A protein surface that offers both an exposed β-strand and nonpolar side chains poses a double problem: a partner must replace the water around backbone groups with hydrogen bonds, and cover the neighbouring hydrocarbon with a matching shape. The surface here belongs to a short-chain dehydrogenase from Pseudomonas, possibly a single domain of it. All structures and binding effects below are computed, not measured.

Target sequence: MIGLTKSAALEYAARNIRVNAVCPGLIWMPMVDSMVAAGQGGAMEGMVKSIPMGRHGKPEEIADAVLWLSSSTSSYVTGQSISVDGGFIMR

Starting minibinder, 71 residues: MEIRIIEKSDGTVIIKFKSKNKETINILGLSVGKVVIKKIMKPEILKAILKKFSENFKNYRFIFEYIPSPQ

Folding the sequences together gives this model.
């Protein structure tokens, strides 16, 4: 995936088409609450403990990154793989 | 303007944004994790993307595609 992103970004750069990747971490969902209610909260807590920021991400936090990379405020950003994961991949 | 969401058979989602003066391609890569969690997260993330784009643009088209084989 990262290699594909860089190859595509290089190919399209002369046409002013930017290519980036957004890599989400663990995202909070209504089903997470159902797992806690069903006695599976220990497994979810274990996964959250692996996240340096100490919480799940929100779907909106992923969407904001995608919107940013689609907007002119990221006009010089291409060929990047951006992890939106609360620091998970750094550990 | 046009937002094209392409889901590939390997689970990769490509989001092409095209407007009058620019085009961008964003690849939604689901990172390492259990397959069940990835399947549950993807619809919520796609819904949030659609909502954000609809809140920021008034005249847009969404096009959804599924590519069933590696291409």
């Amino acid at each position: 995936m990262i290699g594909l992103t860089k190859s595509a970004a290089l190919e399209y750069a002369a046409r002013n088409i930017r290519v980036n990747a957004v890599c989400p971490g663990l995202i909070w969902m209504p089903m997470v609450d159902s797992m806690v209610a069903a006695g599976q909260g220990g497994a979810m807590e274990g996964m959250v403990k692996s996240i340096p920021m100490g919480r799940h991400g929100k779907p909106e936090e992923i969407a904001d990154a995608v919107l940013w990379l689609s907007s002119s405020t990221s006009s010089y950003v291409t060929g990047q793989s951006i992890s939106v994961d609360g620091g998970f991949i750094m550990r | 303007m046009e937002i094209r969401i392409i889901e590939k058979s390997d689970g990769t989602v490509i989001i092409k944004f095209k407007s009058k003066n620019k085009e961008t391609i964003n690849i939604l890569g689901l990172s390492v994790g259990k397959v069940v969690i990835k399947k549950i997260m993807k619809p919520e993330i796609l819904k949030a993307i659609l909502k954000k784009f609809s809140e920021n643009f008034k005249n847009y088209r969404f096009i959804f595609e599924y590519i069933p084989s590696p291409q």

The binder's third strand pairs with the target strand R18–P24, while its helix lies across the target's G25–P30 loop and P59–S70 helix. Each round edits the best design so far, called the parent, and edits carry forward only when they improve on it.

## Round 1: E23G

Incorporating E23G is predicted to leave affinity about the same. The binder's loop glutamate rests against target I17; glycine gives up that contact but forms backbone hydrogen bonds with target N16 and R18. The exchange appears roughly even, and the parent stands.

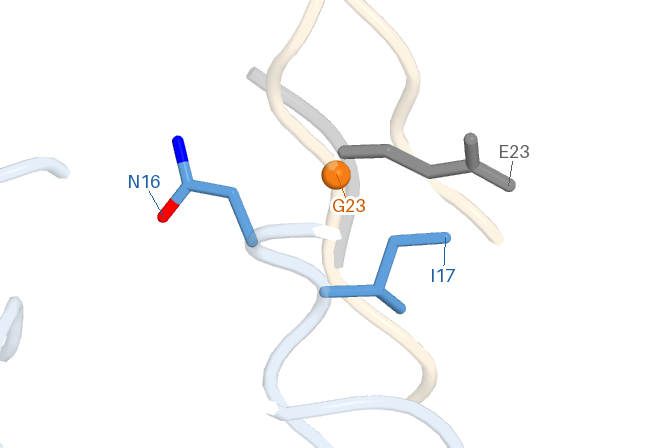
E23G near target N16 and I17, with the old side chain gray, the new one orange and target residues blue, as in all close-ups. The close-ups each come from a single predicted structure, whose polar contacts are dashed; the text goes by what most predictions agree on, which may be fewer bonds.

## Round 2: T24E and N26W

The T24E/N26W mutant should bind less avidly than the parent. Binder T24 lies against target R18 and S70, whereas glutamate finds no lasting partner. On the third strand, tryptophan touches target S70 but loses asparagine's hydrogen bond to it. Binder I25 also loses its backbone bond to target R18, suggesting that the strand pairing frays. Either edit could be responsible.

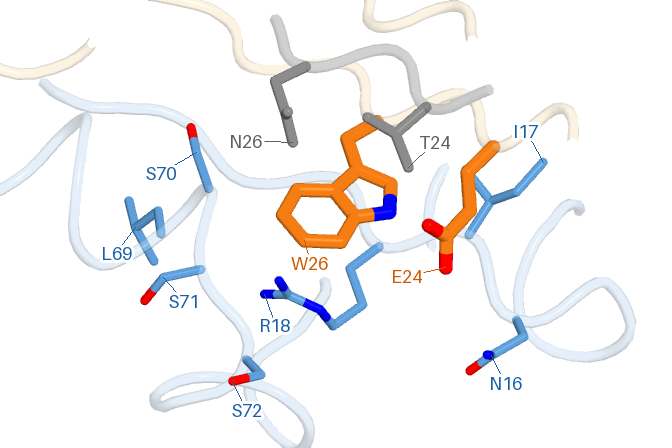
T24E and N26W near target R18 and S70, with the parent laid onto the new pose.

## Round 3: M41T

If M41T is made, the binder is expected to bind worse. From the binder's helix, methionine reaches L26, I27 and M29 in the target loop. Threonine, probably too short, holds none of them. The pose shifts, and binder G29 loses its backbone bond to target V22.

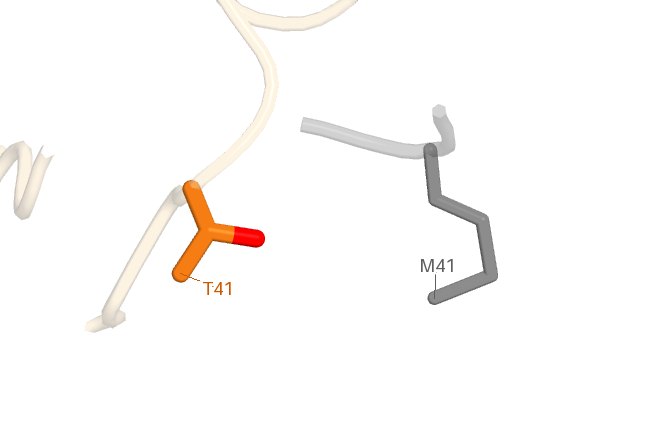
M41T, with the parent laid onto the new pose.

## Round 4: M41T and I45T

Once M41T and I45T are made, the predicted interaction is severely undermined, and no reliable pose emerges. In the parent, I45 sits one helical turn from M41, against target P24, I27 and I62. Since M41T alone costs less, a smaller, polar residue at 45 appears to compound the damage to this nonpolar patch.

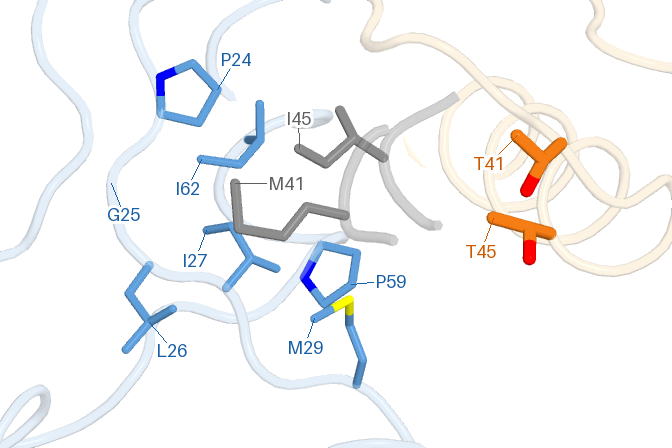
M41T and I45T near target P24, I27, M29 and I62, with the variant laid onto the parent's pose.

## Round 5: N26Q and M41R

With N26Q and M41R, modelled binding holds steady. Glutamine only grazes target I17, R18 and S70, without the hydrogen bond that asparagine makes. Arginine loses target L26 but still covers I27 and M29, plausibly with its hydrocarbon stem. Reach may therefore matter more than neutrality at binder position 41. The parent is unchanged.

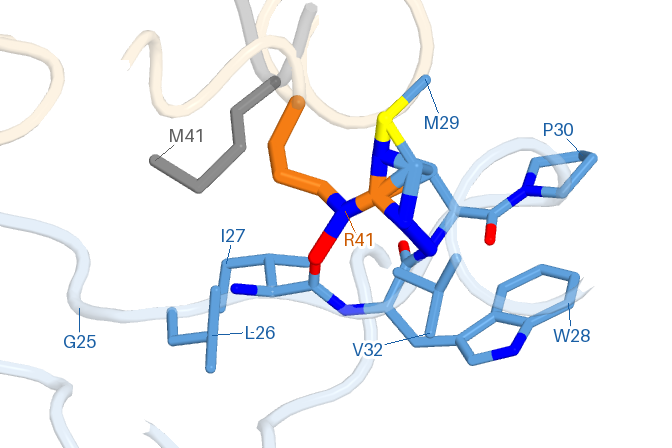
M41R beside target L26, I27 and M29.

## Round 6: I49V and F53K

For I49V with F53K, the prediction is much worse binding, with no dependable pose. In the parent these helix residues cover the target helix, I49 at A63 and V66, and F53 at V66, L67 and S70. Valine shortens one side chain and lysine replaces an aromatic ring with a charge. Both could spoil the nonpolar fit, but their shares are unknown.

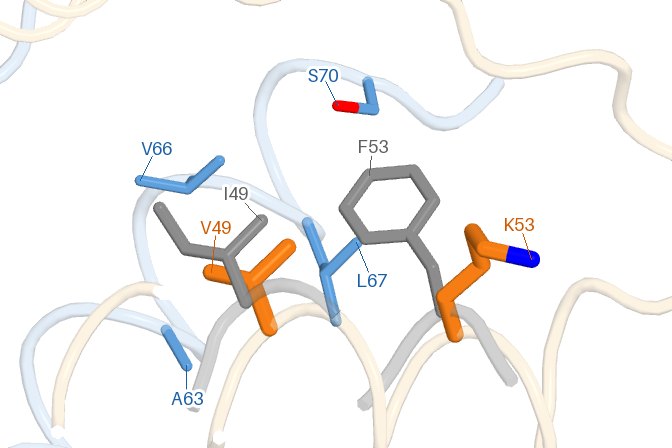
I49V and F53K facing target A63, V66, L67 and S70.

## Round 7: E23V and I37T

Incorporating E23V and I37T is expected to make little difference to affinity. Valine keeps the binder loop against target I17 and adds a backbone bond to R18. In the binder's helix, threonine lets go of target M47, which isoleucine touches. Either both changes are minor or they cancel, and neither is kept.

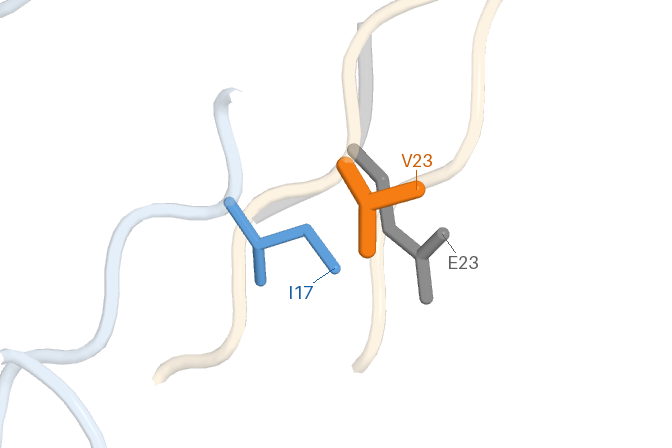
E23V beside target I17.

## Round 8: E44I

The E44I mutant should bind more avidly than the parent. The binder's helix holds glutamate against target M29, P30 and P59, whose side chains cannot compensate its charge. Isoleucine keeps M29 and P59 and trades P30 for target I27. The likely benefit is hydrocarbon meeting hydrocarbon, with no carboxylate to strip of water. This becomes the parent.

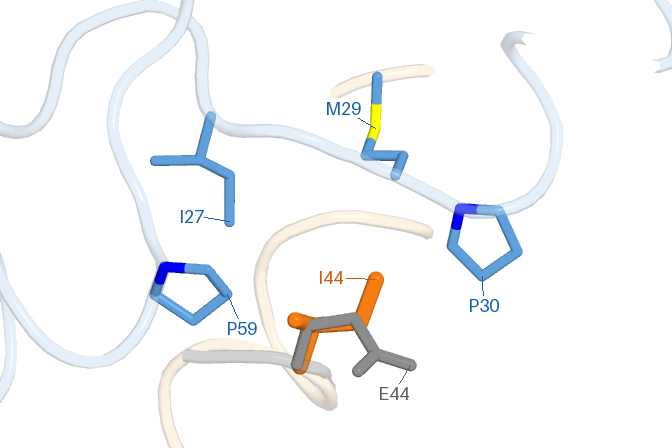
E44I among target I27, M29, P30 and P59.

## Round 9: K18I and I44L

If K18I and I44L are made, the binder is predicted to bind about equally well. Position 18, on its second strand, has no persistent target contact with either side chain. Leucine at 44 touches target P30 instead of I27 and retains M29 and P59, so nonpolar bulk seems to count more than exact branching. The parent keeps I44.

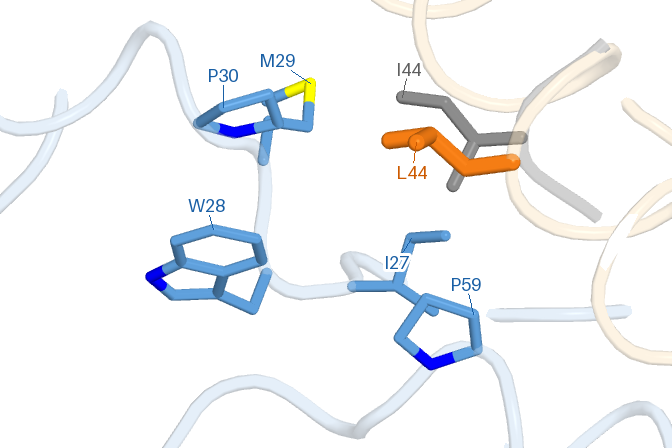
I44L near target I27, M29, P30 and P59.

## Round 10: K22M and T24E

Once K22M and T24E are made, the modelled interaction weakens. Binder K22 only brushes target S70–S72, and methionine loses even that. Glutamate again fails to keep threonine's contacts with target R18 and S70. The pose moves, and the third strand sheds contacts with target I17, A21 and P24. Two setbacks now share T24E, which makes it suspect, although it is not tested alone.

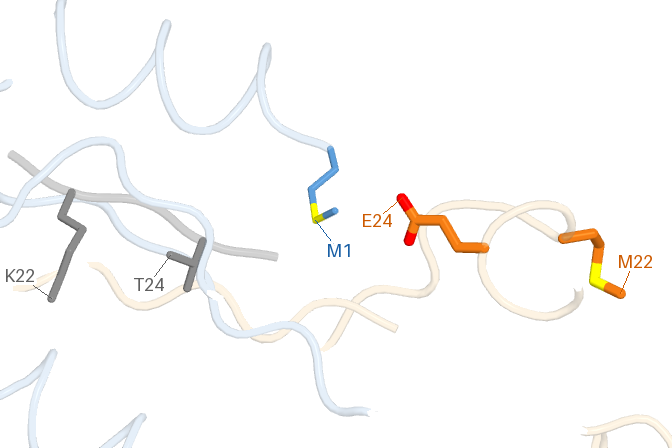
K22M and T24E near target M1, with the parent laid onto the new pose.

## Round 11: M41S and I44L

With M41S and I44L, predicted binding deteriorates. Serine keeps target I27 but loses methionine's contact with M29, while leucine sits as in round 9. New contacts elsewhere, including a hydrogen bond from binder S31 to the target P24 backbone, do not compensate. Because leucine was tolerated earlier, the short side chain at 41 is the likelier cause.

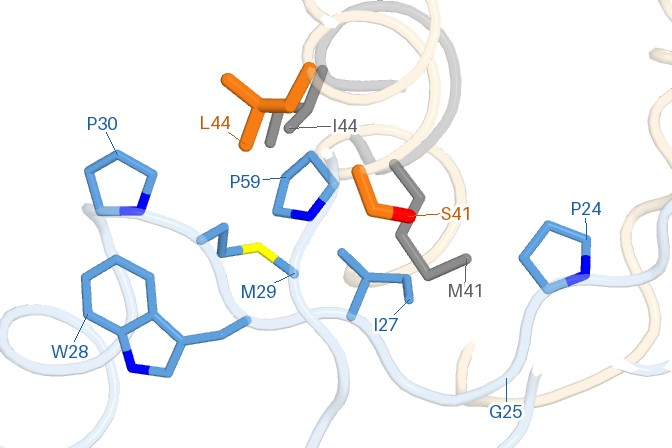
M41S and I44L near target I27, M29 and P59, among others.

## Round 12: I25H and A48S

The computed verdict on I25H with A48S is far worse, and the binder finds no convincing pose. In the parent, strand residue I25 covers target I17 and V19 while its backbone pairs with R18 and N20; helix residue A48 meets target P59. Both edits bring polar groups to nonpolar contacts, and either could explain the loss.

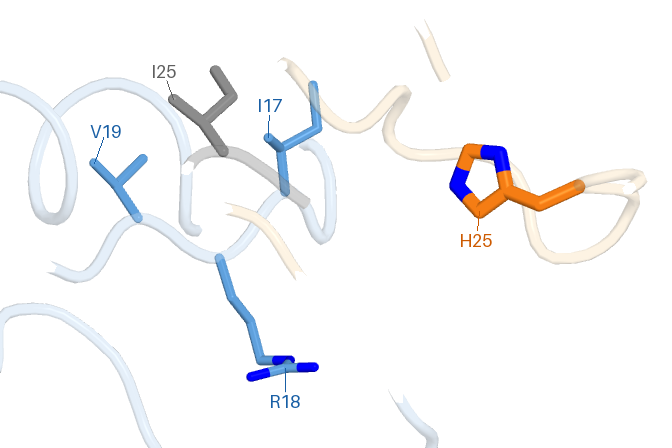
I25H near target I17, R18 and V19, with the variant laid onto the parent's pose.

## Round 13: G29I and V35A

Incorporating G29I and V35A is predicted to boost affinity. Binder G29 offers only backbone hydrogen bonding to target V22. Isoleucine, which favors β-strands, bonds with both N20 and V22 and rests its side chain on target A21. Binder I27 fills that role in the starting design, so the strand appears to slide by two residues. Loop position 35 stays off the target. The contacts point to G29I, though it is not isolated, and both edits enter the parent.

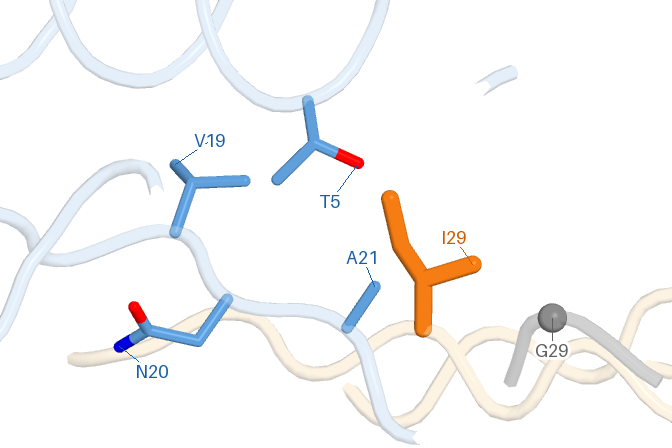
G29I near target V19, N20 and A21, with the parent laid onto the new pose.

## Round 14: L28I

The L28I mutant should bind much as the parent does. Leucine on the binder's third strand now meets target N20, V66 and L69; isoleucine keeps V66 and L69 and exchanges N20 for S70. The two isomers seem to fill this space comparably, and the parent stays.

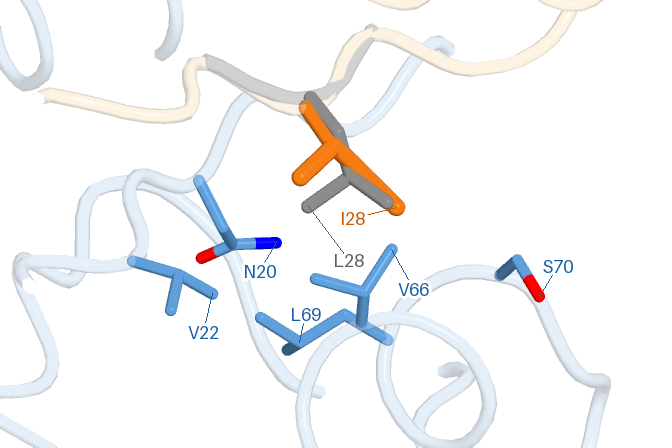
L28I near target N20, V66, L69 and S70.

## Round 15: L28I and L30I

If L28I and L30I are made together, the binder is expected to bind better. Binder I28 sits as in round 14. Position 30 keeps target P24 but turns from V22 to V66, bridging the target's strand and helix, and binder I37 gains contact with target M47. Since L28I alone is neutral, the gain seems to come from L30I or from the pairing, perhaps because β-branched residues steady the strand. Both carry forward.

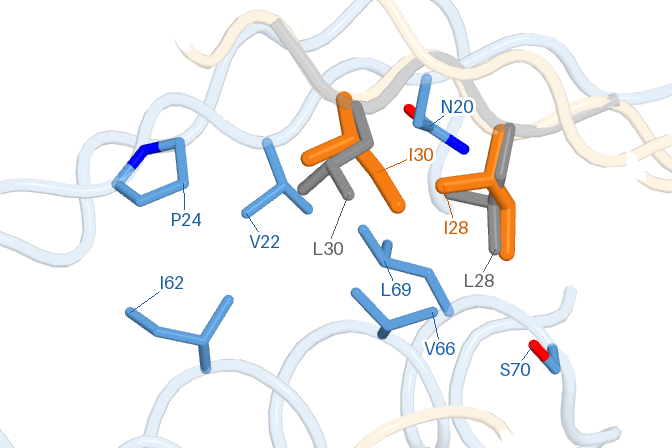
L28I and L30I near target V22, P24, V66 and L69.

## Round 16: A35V and I44S

Once A35V and I44S are made, the predicted interaction is weakened. Binder position 35 still has no stable target contact. Serine at 44 retains target P59 but abandons I27 and M29, and binder K38 loses its hydrogen bond to the target P24 backbone. Lost nonpolar cover is the likelier explanation, although an indirect effect of restoring V35 cannot be excluded. Neither edit is kept.

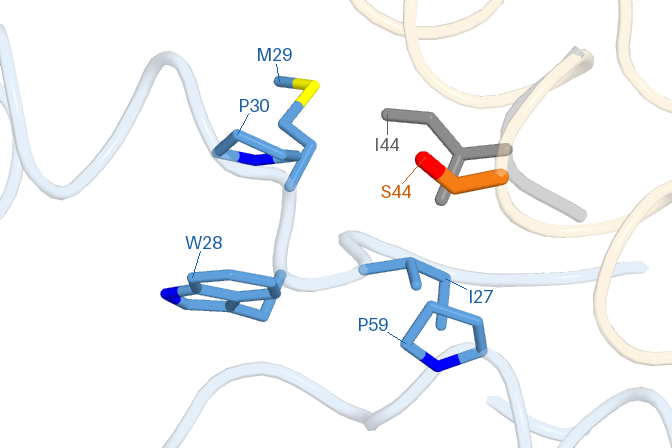
I44S near target I27, M29 and P59.

## What the site asks of a binder

The best design comes from round 15 and carries L28I, G29I, L30I, V35A and E44I. Its interface is modelled with confidence, and it is predicted to bind far better than the start.

Final sequence: MEIRIIEKSDGTVIIKFKSKNKETINIIIISVGKAVIKKIMKPIILKAILKKFSENFKNYRFIFEYIPSPQ

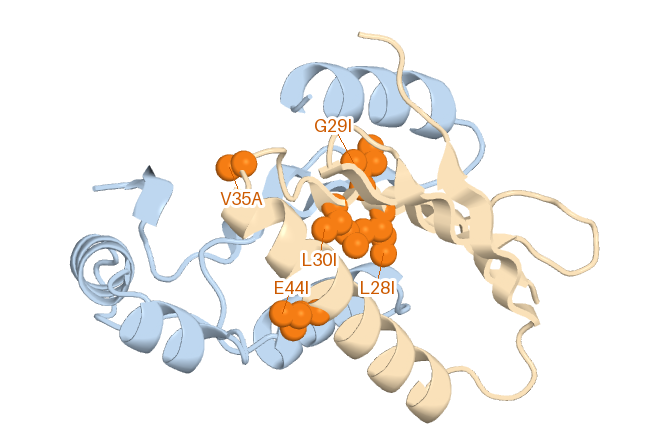
The final complex, with the target pale blue, the binder pale orange and side chains that differ from the start as orange spheres.

The predictions favor a binder strand that pairs with the backbone of target R18, N20 and V22 and presents branched nonpolar side chains on both faces. Binder I27 and I29 cover target I17, V19 and A21, while I28 and I30 cover P24, V66 and L69.

On the binder's helix, they favor a long side chain at 41, methionine or possibly arginine, and isoleucine or leucine at 44, facing the target loop around I27 and M29. The best design also keeps nonpolar I45, A48, I49 and F53 against target P24 and the P59–L67 stretch, with binder K52 forming a salt bridge to target D64.

They disfavor short polar residues at binder positions 41, 44 and 45, and a carboxylate at 44. Evidence from paired edits also warns against glutamate at 24 and, in the original strand alignment, histidine at 25, as well as against adding polarity or removing bulk at 48, 49 and 53.